Fitting a minibinder to a winged helix-turn-helix regulator

A protein surface that mixes positive charges, polar groups and small hydrophobic patches poses an awkward chemical problem. A binder has to cover the greasy parts while giving each polar group it buries a partner to replace the lost water. The target here, a winged helix-turn-helix transcriptional regulator from Bacteria candidate phyla, presents such a surface to an 83-residue helical minibinder.

Target sequence: MKFTIKKLEPALLPRIARVLKAVGHPLRLQLLEGLAAGPCSVQALVTRLGQPQAIVSQHLKVMRTGGVVVPRRKGTHVIYSLAYPGLTNLLNCLASCQDHCRVSISPR

Starting binder sequence: SDEEEYIRLLSLLFDVIDDLSDMAFDPNISKADARRNLRIYRRKLRALRRAARRLSKENREEVEELIDDNEELIDQVEEEVNQ

This is the structural model for those sequences.
Amino acid sequence: MKFTIKKLEPALLPRIARVLKAVGHPLRLQLLEGLAAGPCSVQALVTRLGQPQAIVSQHLKVMRTGGVVVPRRKGTHVIYSLAYPGLTNLLNCLASCQDHCRVSISPR
Amino acid sequence: SDEEEYIRLLSLLFDVIDDLSDMAFDPNISKADARRNLRIYRRKLRALRRAARRLSKENREEVEELIDDNEELIDQVEEEVNQ
Repeated sequence: MKFTIKKLEPALLPRIARVLKAVGHPLRLQLLEGLAAGPCSVQALVTRLGQPQAIVSQHLKVMRTGGVVVPRRKGTHVIYSLAYPGLTNLLNCLASCQDHCRVSISPR
Repeated sequence: SDEEEYIRLLSLLFDVIDDLSDMAFDPNISKADARRNLRIYRRKLRALRRAARRLSKENREEVEELIDDNEELIDQVEEEVNQ
């Protein structure tokens, strides 16, 4: 299968940039990673990240407003999920590129 | 347009939220610097609220909700700083 790069539509660039801004923080990348494994409650994300609930909740609201996550009420809990499957592909791309973020001490 | 202004205001608001979060996790910040930063963040949120008045109702309400939540967080952080 041949991978092809598509051009971004100029009219959509502001909305695409908003998506990138909404994930562009270390805590939000961790939240995105936690949600890539499946829908997750706020409390489970708090426990996973080891961060105060007020902070996690604020970053989830940033991601929701940016169109990256969707909350759903389930009984007495709020469950967050990724807004669309393309976000998992974004994470995989970032993981594939993370070696470029290290100080290079590896041969090659 | 309304959408362009909304996106612009969200970007600025996200920056304030990020700065507040980063400060809250900085173990080395002095109380004086923390108080100074909290005053700056409040001023920025006030300016964003004024600018949001021009947005459509739906977009304004989203921006205002985030602003309200961050003002509450600033109050909590300030109480801890003043301990």

Every structure and effect described here comes from a computed prediction of the interface, not from measurement.

At the start, binder helix 1 runs across the target from Arg15 and Arg18, past Lys21 and His25, to Pro52 and Ile55. Binder helix 3 lies against target Ile55, Lys61 and Thr65. Each round edits the best binder so far, called the parent sequence, and only an improvement is carried forward.

Round 1. Asn70, on binder helix 3, only grazes target Gln58. Is it true that changing Asn70 to Tyr would impair recognition? Prediction: True, recognition would be impaired. The ring settles against Gln58 and binder Ile17 reaches target His59, but helix 1 loses contacts with target Arg15 and Ala22. Making room for tyrosine may shift how this parent sequence sits.

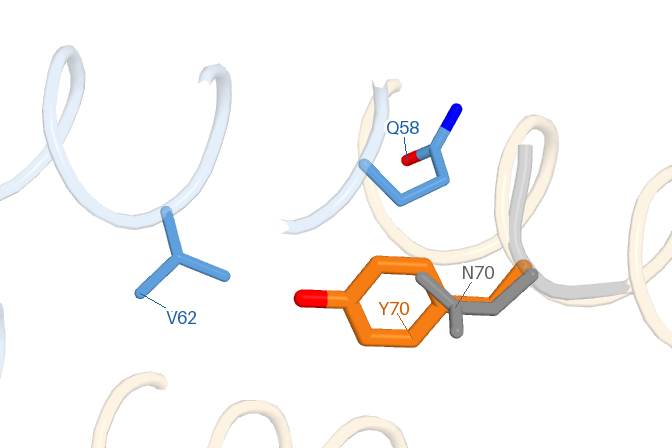
Asn70 to Tyr, with the old side chain in gray, the new one in orange, and target Gln58 and Val62 in blue. In every panel, a dashed line is a polar contact in that particular model; the discussion ignores those that don't recur across predictions.

Round 2. Ser21, on binder helix 1, hydrogen bonds to target His59. Which way does binding move with Ser21 to Phe? Prediction: Sharply downward. The binder no longer has a reliable placement on the target. Phenylalanine lacks the hydroxyl and probably needs more room than this spot offers.

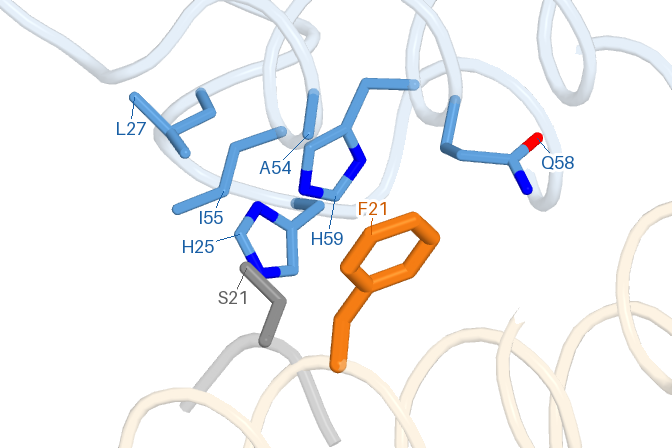
Ser21 to Phe, among target His25, Leu27, Ile55 and His59.

Round 3. Ser11, on binder helix 1, makes only glancing contact with target Lys21. Can the Ser11 to Tyr variant out-bind the parent sequence? Prediction: No, it ties. Tyrosine lies against target Arg18 and Lys21 and hydrogen bonds to the Arg18 backbone, while binder Glu3 and Ile7 let go of target Arg15. The gains and losses may cancel.

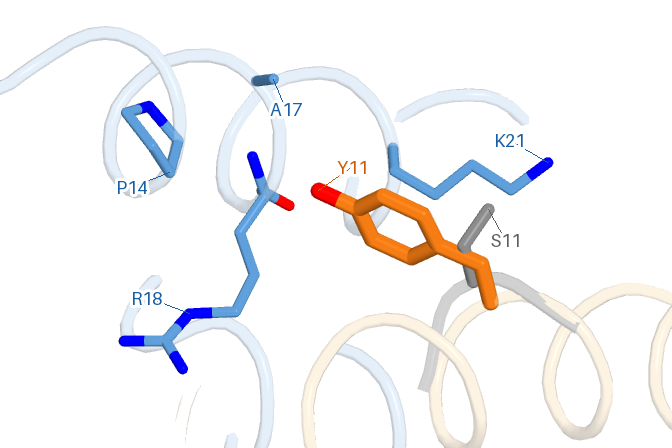
Ser11 to Tyr, beside target Pro14, Ala17, Arg18 and Lys21.

Round 4. Binder Phe14 nestles among target Lys21, Ala22, Val62 and Thr65, binder Ile17 touches Val62, and Leu73 on helix 3 meets target Ile55. Do Phe14 to Gly, Ile17 to Leu and Leu73 to Met together hurt binding? Prediction: Yes, badly. No dependable complex emerges. Glycine is the natural suspect, since it removes a well-packed ring and destabilizes helices, but the three effects cannot be separated.

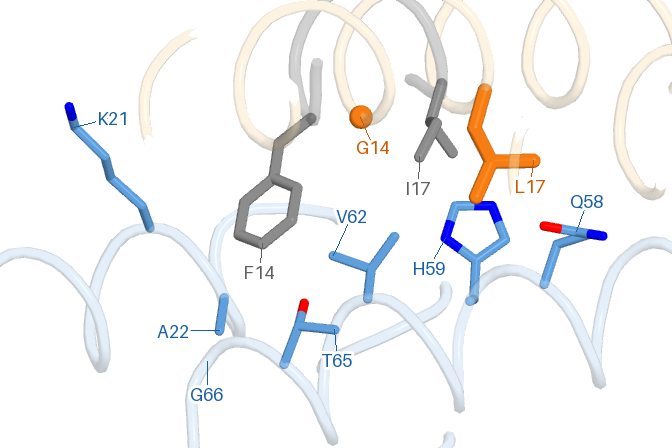
Phe14 to Gly and Ile17 to Leu, with target Lys21, Ala22, Val62 and Thr65.

Round 5. Binder Ser21 offers its hydroxyl to target His59. After Ser21 to Ile, does the binder hold on more or less avidly? Prediction: Less avidly, it seems. Its position on the target becomes uncertain. Like phenylalanine, isoleucine has no side-chain group that can hydrogen bond, so it may leave the histidine covered but without a partner.

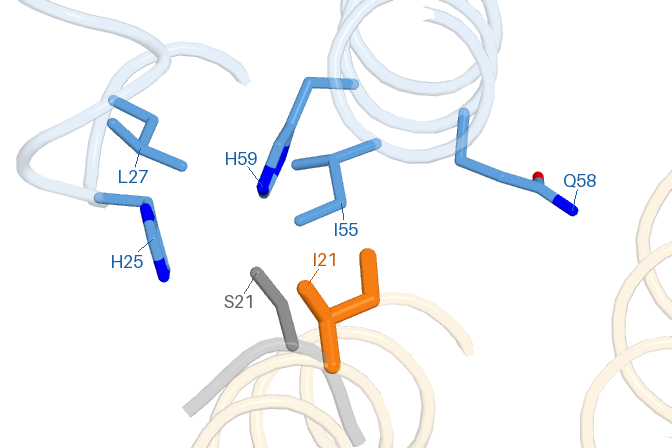
Ser21 to Ile, near target His25, Ile55 and His59.

Round 6. Binder Leu10 rests on target Thr65, which Glu62 on helix 3 just brushes. Binder Asp18 lies against target His25 and forms a salt bridge with target Arg28. Is it true that Leu10 to Val, Asp18 to Glu and Glu62 to Arg would jointly impair recognition? Prediction: True, and severely. The variant finds no clear docking position. A longer acid could misalign the salt bridge, valine could weaken packing, and arginine adds positive charge near an already basic surface. Any of these might contribute.

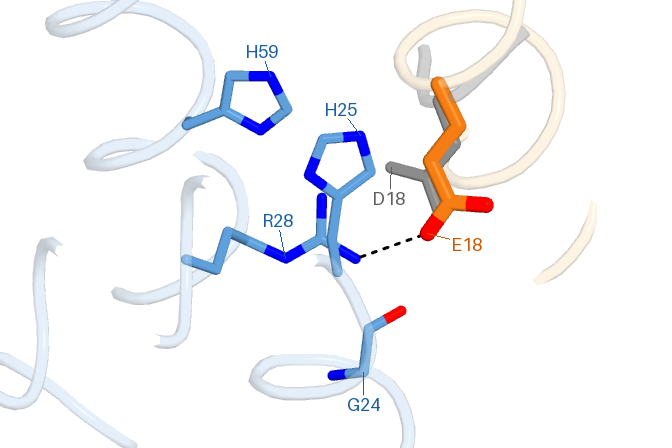
Asp18 to Glu, with target Gly24, His25, Arg28 and His59.

Round 7. Asp22, on binder helix 1, hydrogen bonds to target His25. In which direction does Asp22 to Ser take binding? Prediction: Downward, binding deteriorates. The bound arrangement is too uncertain to read. Serine is shorter and uncharged, so it probably cannot stand in for the carboxylate beside the histidine.

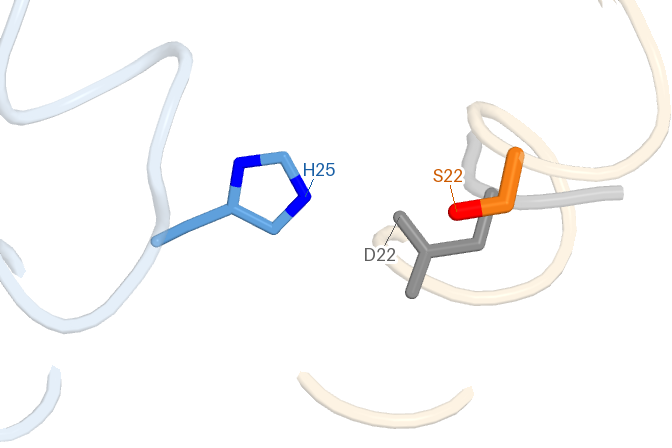
Asp22 to Ser, next to target His25.

Round 8. Phe25, near the end of binder helix 1, covers target Gln51, Pro52 and Ile55. Can Phe25 to Asn beat the parent sequence? Prediction: No, the two come out level. Asparagine trades the packing for a hydrogen bond to Gln51, suggesting that this edge of the site accepts either kind of contact.

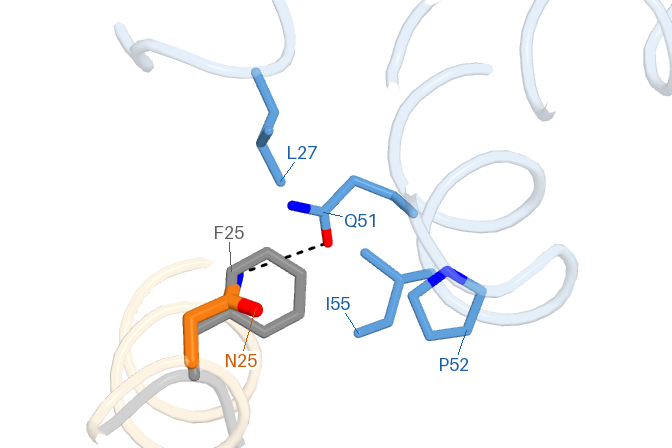
Phe25 to Asn, facing target Leu27, Gln51, Pro52 and Ile55.

Round 9. Glu3, at the beginning of binder helix 1, forms a salt bridge with target Arg15. Does Glu3 to Ser hurt binding? Prediction: No, binding is essentially unchanged. Serine finds no lasting partner, and binder Ile7 also loses touch with Arg15. An ion pair at the rim probably earns little because water competes for both charges.

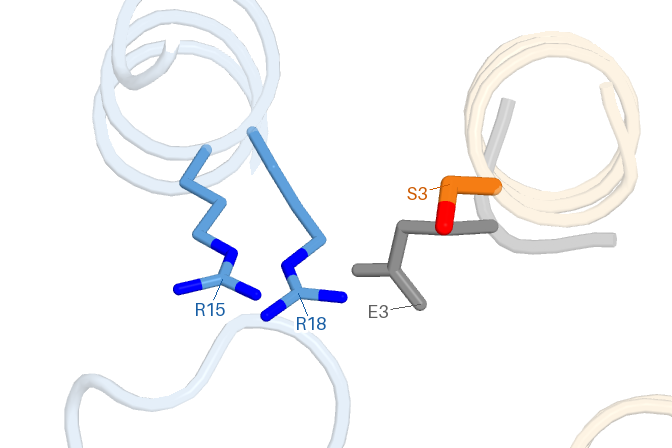
Glu3 to Ser, with target Arg15 and Arg18.

Round 10. Leu66, on binder helix 3, leans on target Lys61 and Thr65. Is binding more or less avid after Leu66 to Glu? Prediction: Less avid, apparently. The model cannot place the binder with confidence. Although an acid beside a lysine looks attractive, this position seems to need nonpolar surface, perhaps to lie along the lysine's hydrocarbon stem.

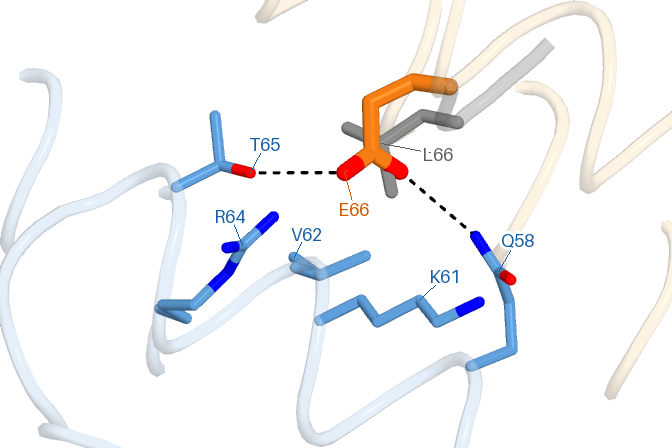
Leu66 to Glu, near target Lys61, Val62, Arg64 and Thr65.

Round 11. Ile17, midway along binder helix 1, sits against target Val62. Is it true that Ile17 to Trp would impair recognition? Prediction: True, recognition would suffer greatly. No trustworthy set of contacts results. The large indole probably cannot fit at the center of the interface without pushing the proteins apart.

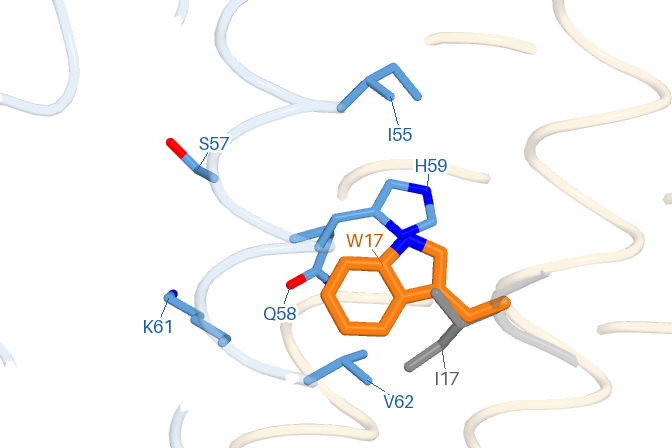
Ile17 to Trp, laid onto the parent sequence's pose, with target Gln58, His59 and Val62.

Round 12. Asp15, on binder helix 1, pairs its charge with target Lys21. Which way, if any, does Asp15 to Gln shift binding? Prediction: Neither way to any real extent. Glutamine makes no persistent contact, but binder Ser11 picks up a hydrogen bond to Lys21, which may compensate. The starting design remains the parent sequence.

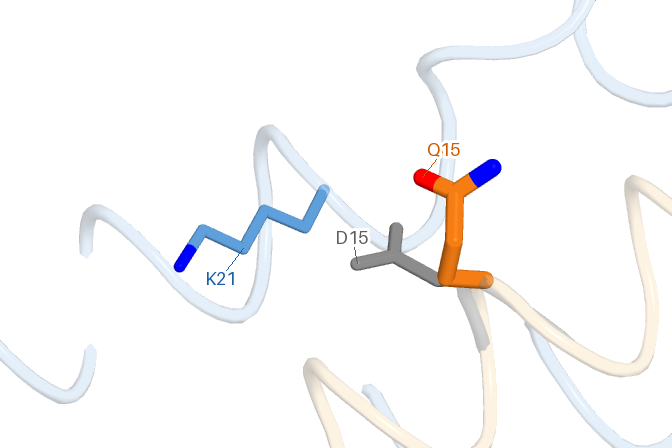
Asp15 to Gln, beside target Lys21.

Round 13. On binder helix 1, Ile7 touches target Pro14, Arg15 and Arg18, Ile17 meets target Val62, and Ser21 hydrogen bonds to target His59. Can Ile7 to Phe, Ile17 to Leu and Ser21 to Thr together out-bind the parent sequence? Prediction: Yes, they can, and all three are carried forward. Phe7 lies on Arg18, Leu17 meets target Gln58 and His59, and Thr21 keeps the hydrogen bond while also pressing against His59. On helix 3, Asp69 gains contact with target Gln58 and Leu73 with target Ala54. Threonine plausibly adds packing without sacrificing the hydroxyl, though no single edit can take the credit.

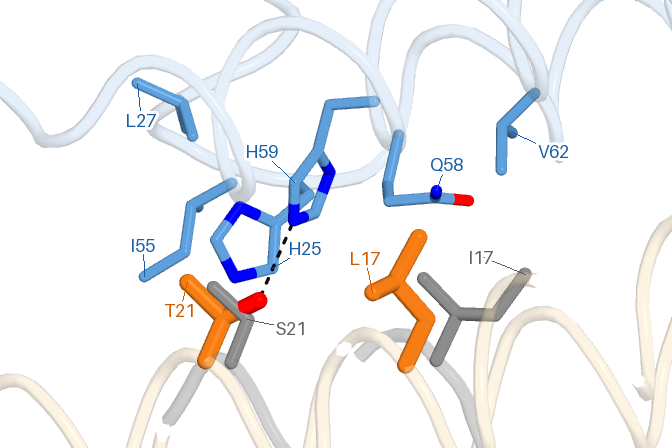
Ser21 to Thr and Ile17 to Leu, with target His25, Gln58, His59 and Val62.

Round 14. Binder Leu17 now fits against target Gln58 and His59. Does Leu17 to Phe hurt binding? Prediction: Yes, it hurts a great deal. The complex loses its well-defined arrangement. Together with the tryptophan result, this suggests a space suited to an aliphatic side chain and too tight for a rigid ring.

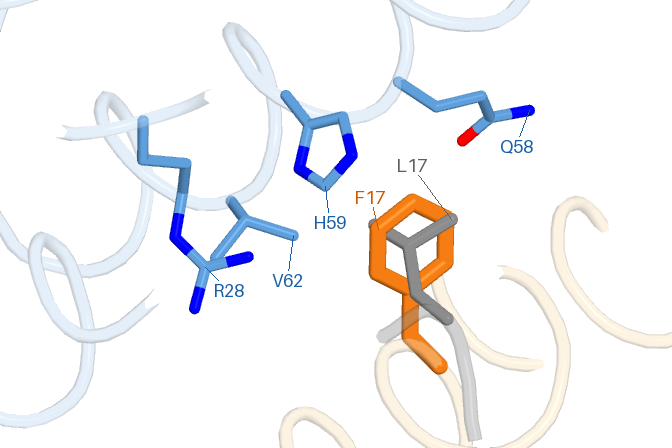
Leu17 to Phe, among target Arg28, Gln58, His59 and Val62.

Round 15. Binder Asn70 still only skims target Gln58. After Asn70 to Tyr in the current parent sequence, is binding more or less avid? Prediction: More avid, it seems, and the edit is kept. Tyrosine rests on Gln58 as in round 1, but this time no contacts are lost elsewhere. The round 13 edits may seat the binder in a way that accommodates the ring, which would explain why the same edit has opposite effects in two backgrounds.

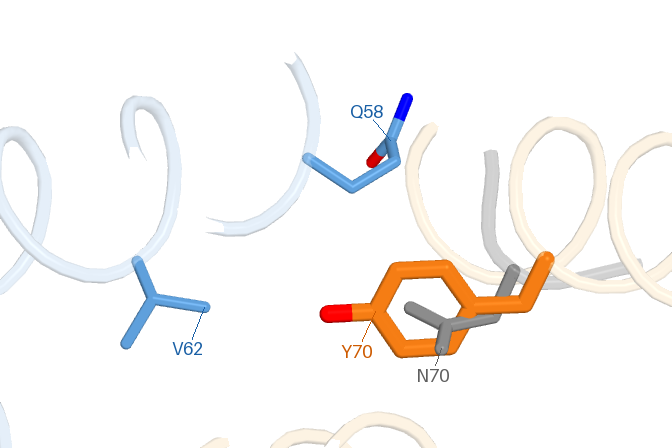
Asn70 to Tyr, with target Gln58 and Val62.

Round 16. In this parent sequence, binder Leu66 has just a faint contact with target Gln58. Is it true that Leu66 to Phe would impair recognition? Prediction: Not true, recognition would improve, so the edit joins the parent sequence. The ring lies against target Lys61, and binder Glu65 gains a salt bridge to the same lysine. The likely benefit is that both parts of the lysine are served, its stem by the ring and its charged tip by the acid.

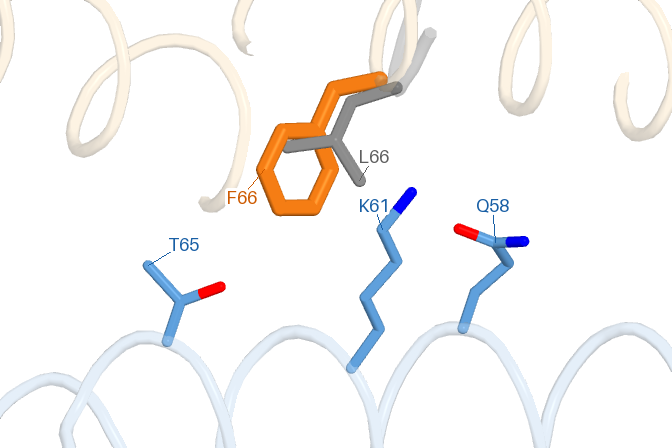
Leu66 to Phe, beside target Gln58, Lys61 and Thr65.

Round 17. Binder Phe14 contacts target Val62 and Thr65, binder Leu17 contacts target Gln58 and His59, and binder Phe66 contacts target Lys61. Where does binding go with Phe14 to Met, Leu17 to Asn and Phe66 to Gln? Prediction: Steeply downward. Met14 touches target Lys21, Ala22 and Val62, Asn17 hydrogen bonds to His59, and Gln66 hydrogen bonds to Thr65. Other contacts rearrange, and the salt bridge from binder Glu65 disappears. The new hydrogen bonds probably fail to repay the cost of burying polar amides in place of hydrophobic groups, although each edit's share is unknown.

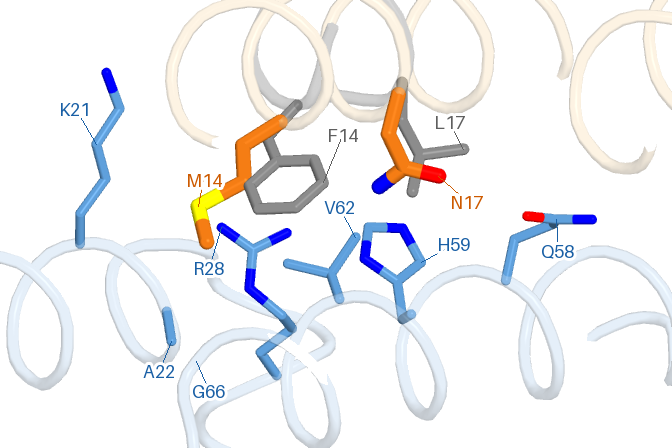
Phe14 to Met and Leu17 to Asn, with target Lys21, Ala22, His59 and Val62.

Round 18. Binder Leu17 adjoins target Gln58 and His59, binder Asp22 hydrogen bonds to target His25, and binder Phe25 covers target Gln51, Pro52 and Ile55. Can a variant with Leu17 to Ala, Asp22 to Glu and Phe25 to Met out-bind the parent sequence? Prediction: No, it falls far short. It has no convincing bound structure. Since position 25 tolerates asparagine in round 8, a cavity at 17 or an overlong acid at 22 seems the likelier cause, but neither is tested alone.

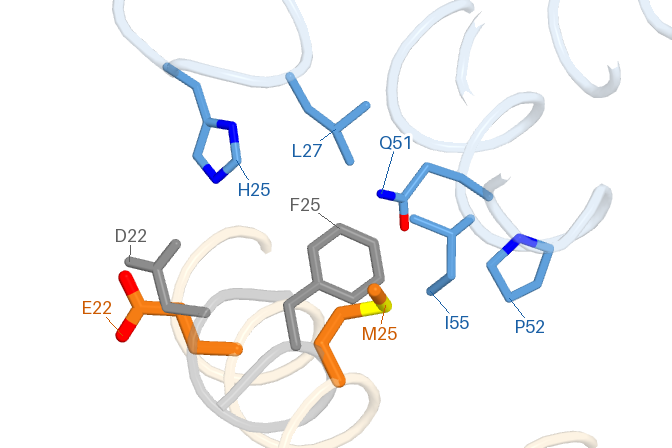
Phe25 to Met and Asp22 to Glu, near target His25, Gln51, Pro52 and Ile55.

Round 19. Binder Phe7 rests on target Arg18, binder Leu13 has no regular contact with the target, and binder Phe25 lies over target Gln51, Pro52 and Ile55. Do Phe7 to Ile, Leu13 to Ala and Phe25 to Ser hurt binding? Prediction: No, binding stays much the same, and the parent sequence stands. Ile7 still reaches Arg18, Ala13 stays out of the interface, and Ser25 hardly meets Gln51. New contacts from binder Thr21 to target Ile55 and from binder Phe66 to target Thr65 may offset the lost rings.

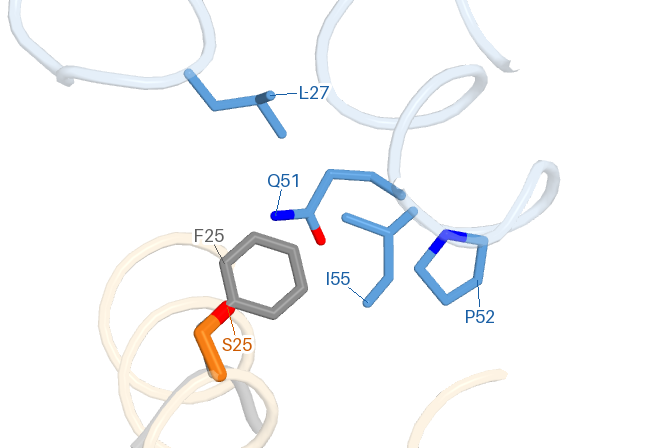
Phe25 to Ser, facing target Leu27, Gln51, Pro52 and Ile55.

The best design overall comes from round 16 and is predicted to bind far better than the start. It carries Ile7 to Phe, Ile17 to Leu, Ser21 to Thr, Leu66 to Phe and Asn70 to Tyr.

Final binder sequence: SDEEEYFRLLSLLFDVLDDLTDMAFDPNISKADARRNLRIYRRKLRALRRAARRLSKENREEVEEFIDDYEELIDQVEEEVNQ

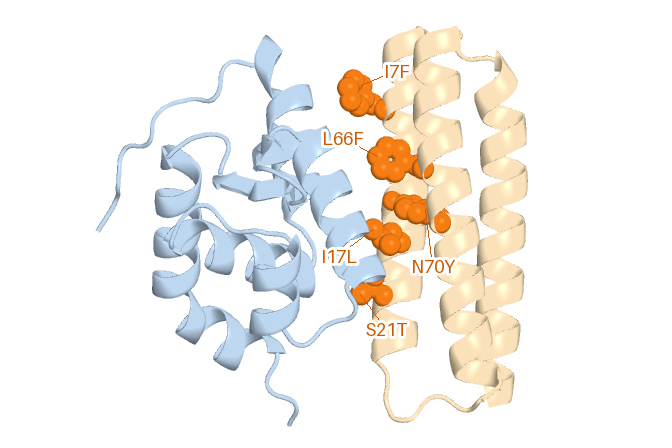
The whole final complex, with the target in pale blue, the binder in pale orange, and side chains that differ from the start as orange spheres.

For this target, the predictions favor a close fit along the middle of binder helix 1. That means a medium aliphatic side chain at 17 against target Gln58 and His59, a small hydroxyl-bearing one at 21 for His59, and aspartate at 22 for target His25. The best design also keeps Phe14 on target Val62 and Thr65, and Asp18 paired with target Arg28, though the evidence for these two comes only from combined edits.

On binder helix 3, the predictions favor aromatic rings laid against long polar side chains: Phe66 on target Lys61, with binder Glu65 and Asp69 meeting its charge, and Tyr70 on target Gln58 once the helix 1 edits are present. Binder positions 3, 7, 11, 15 and 25 appear more forgiving. The changes to avoid are rings at 17, larger nonpolar groups at 21, serine in place of the acid at 22, and an acid in place of the hydrophobic side chain at 66.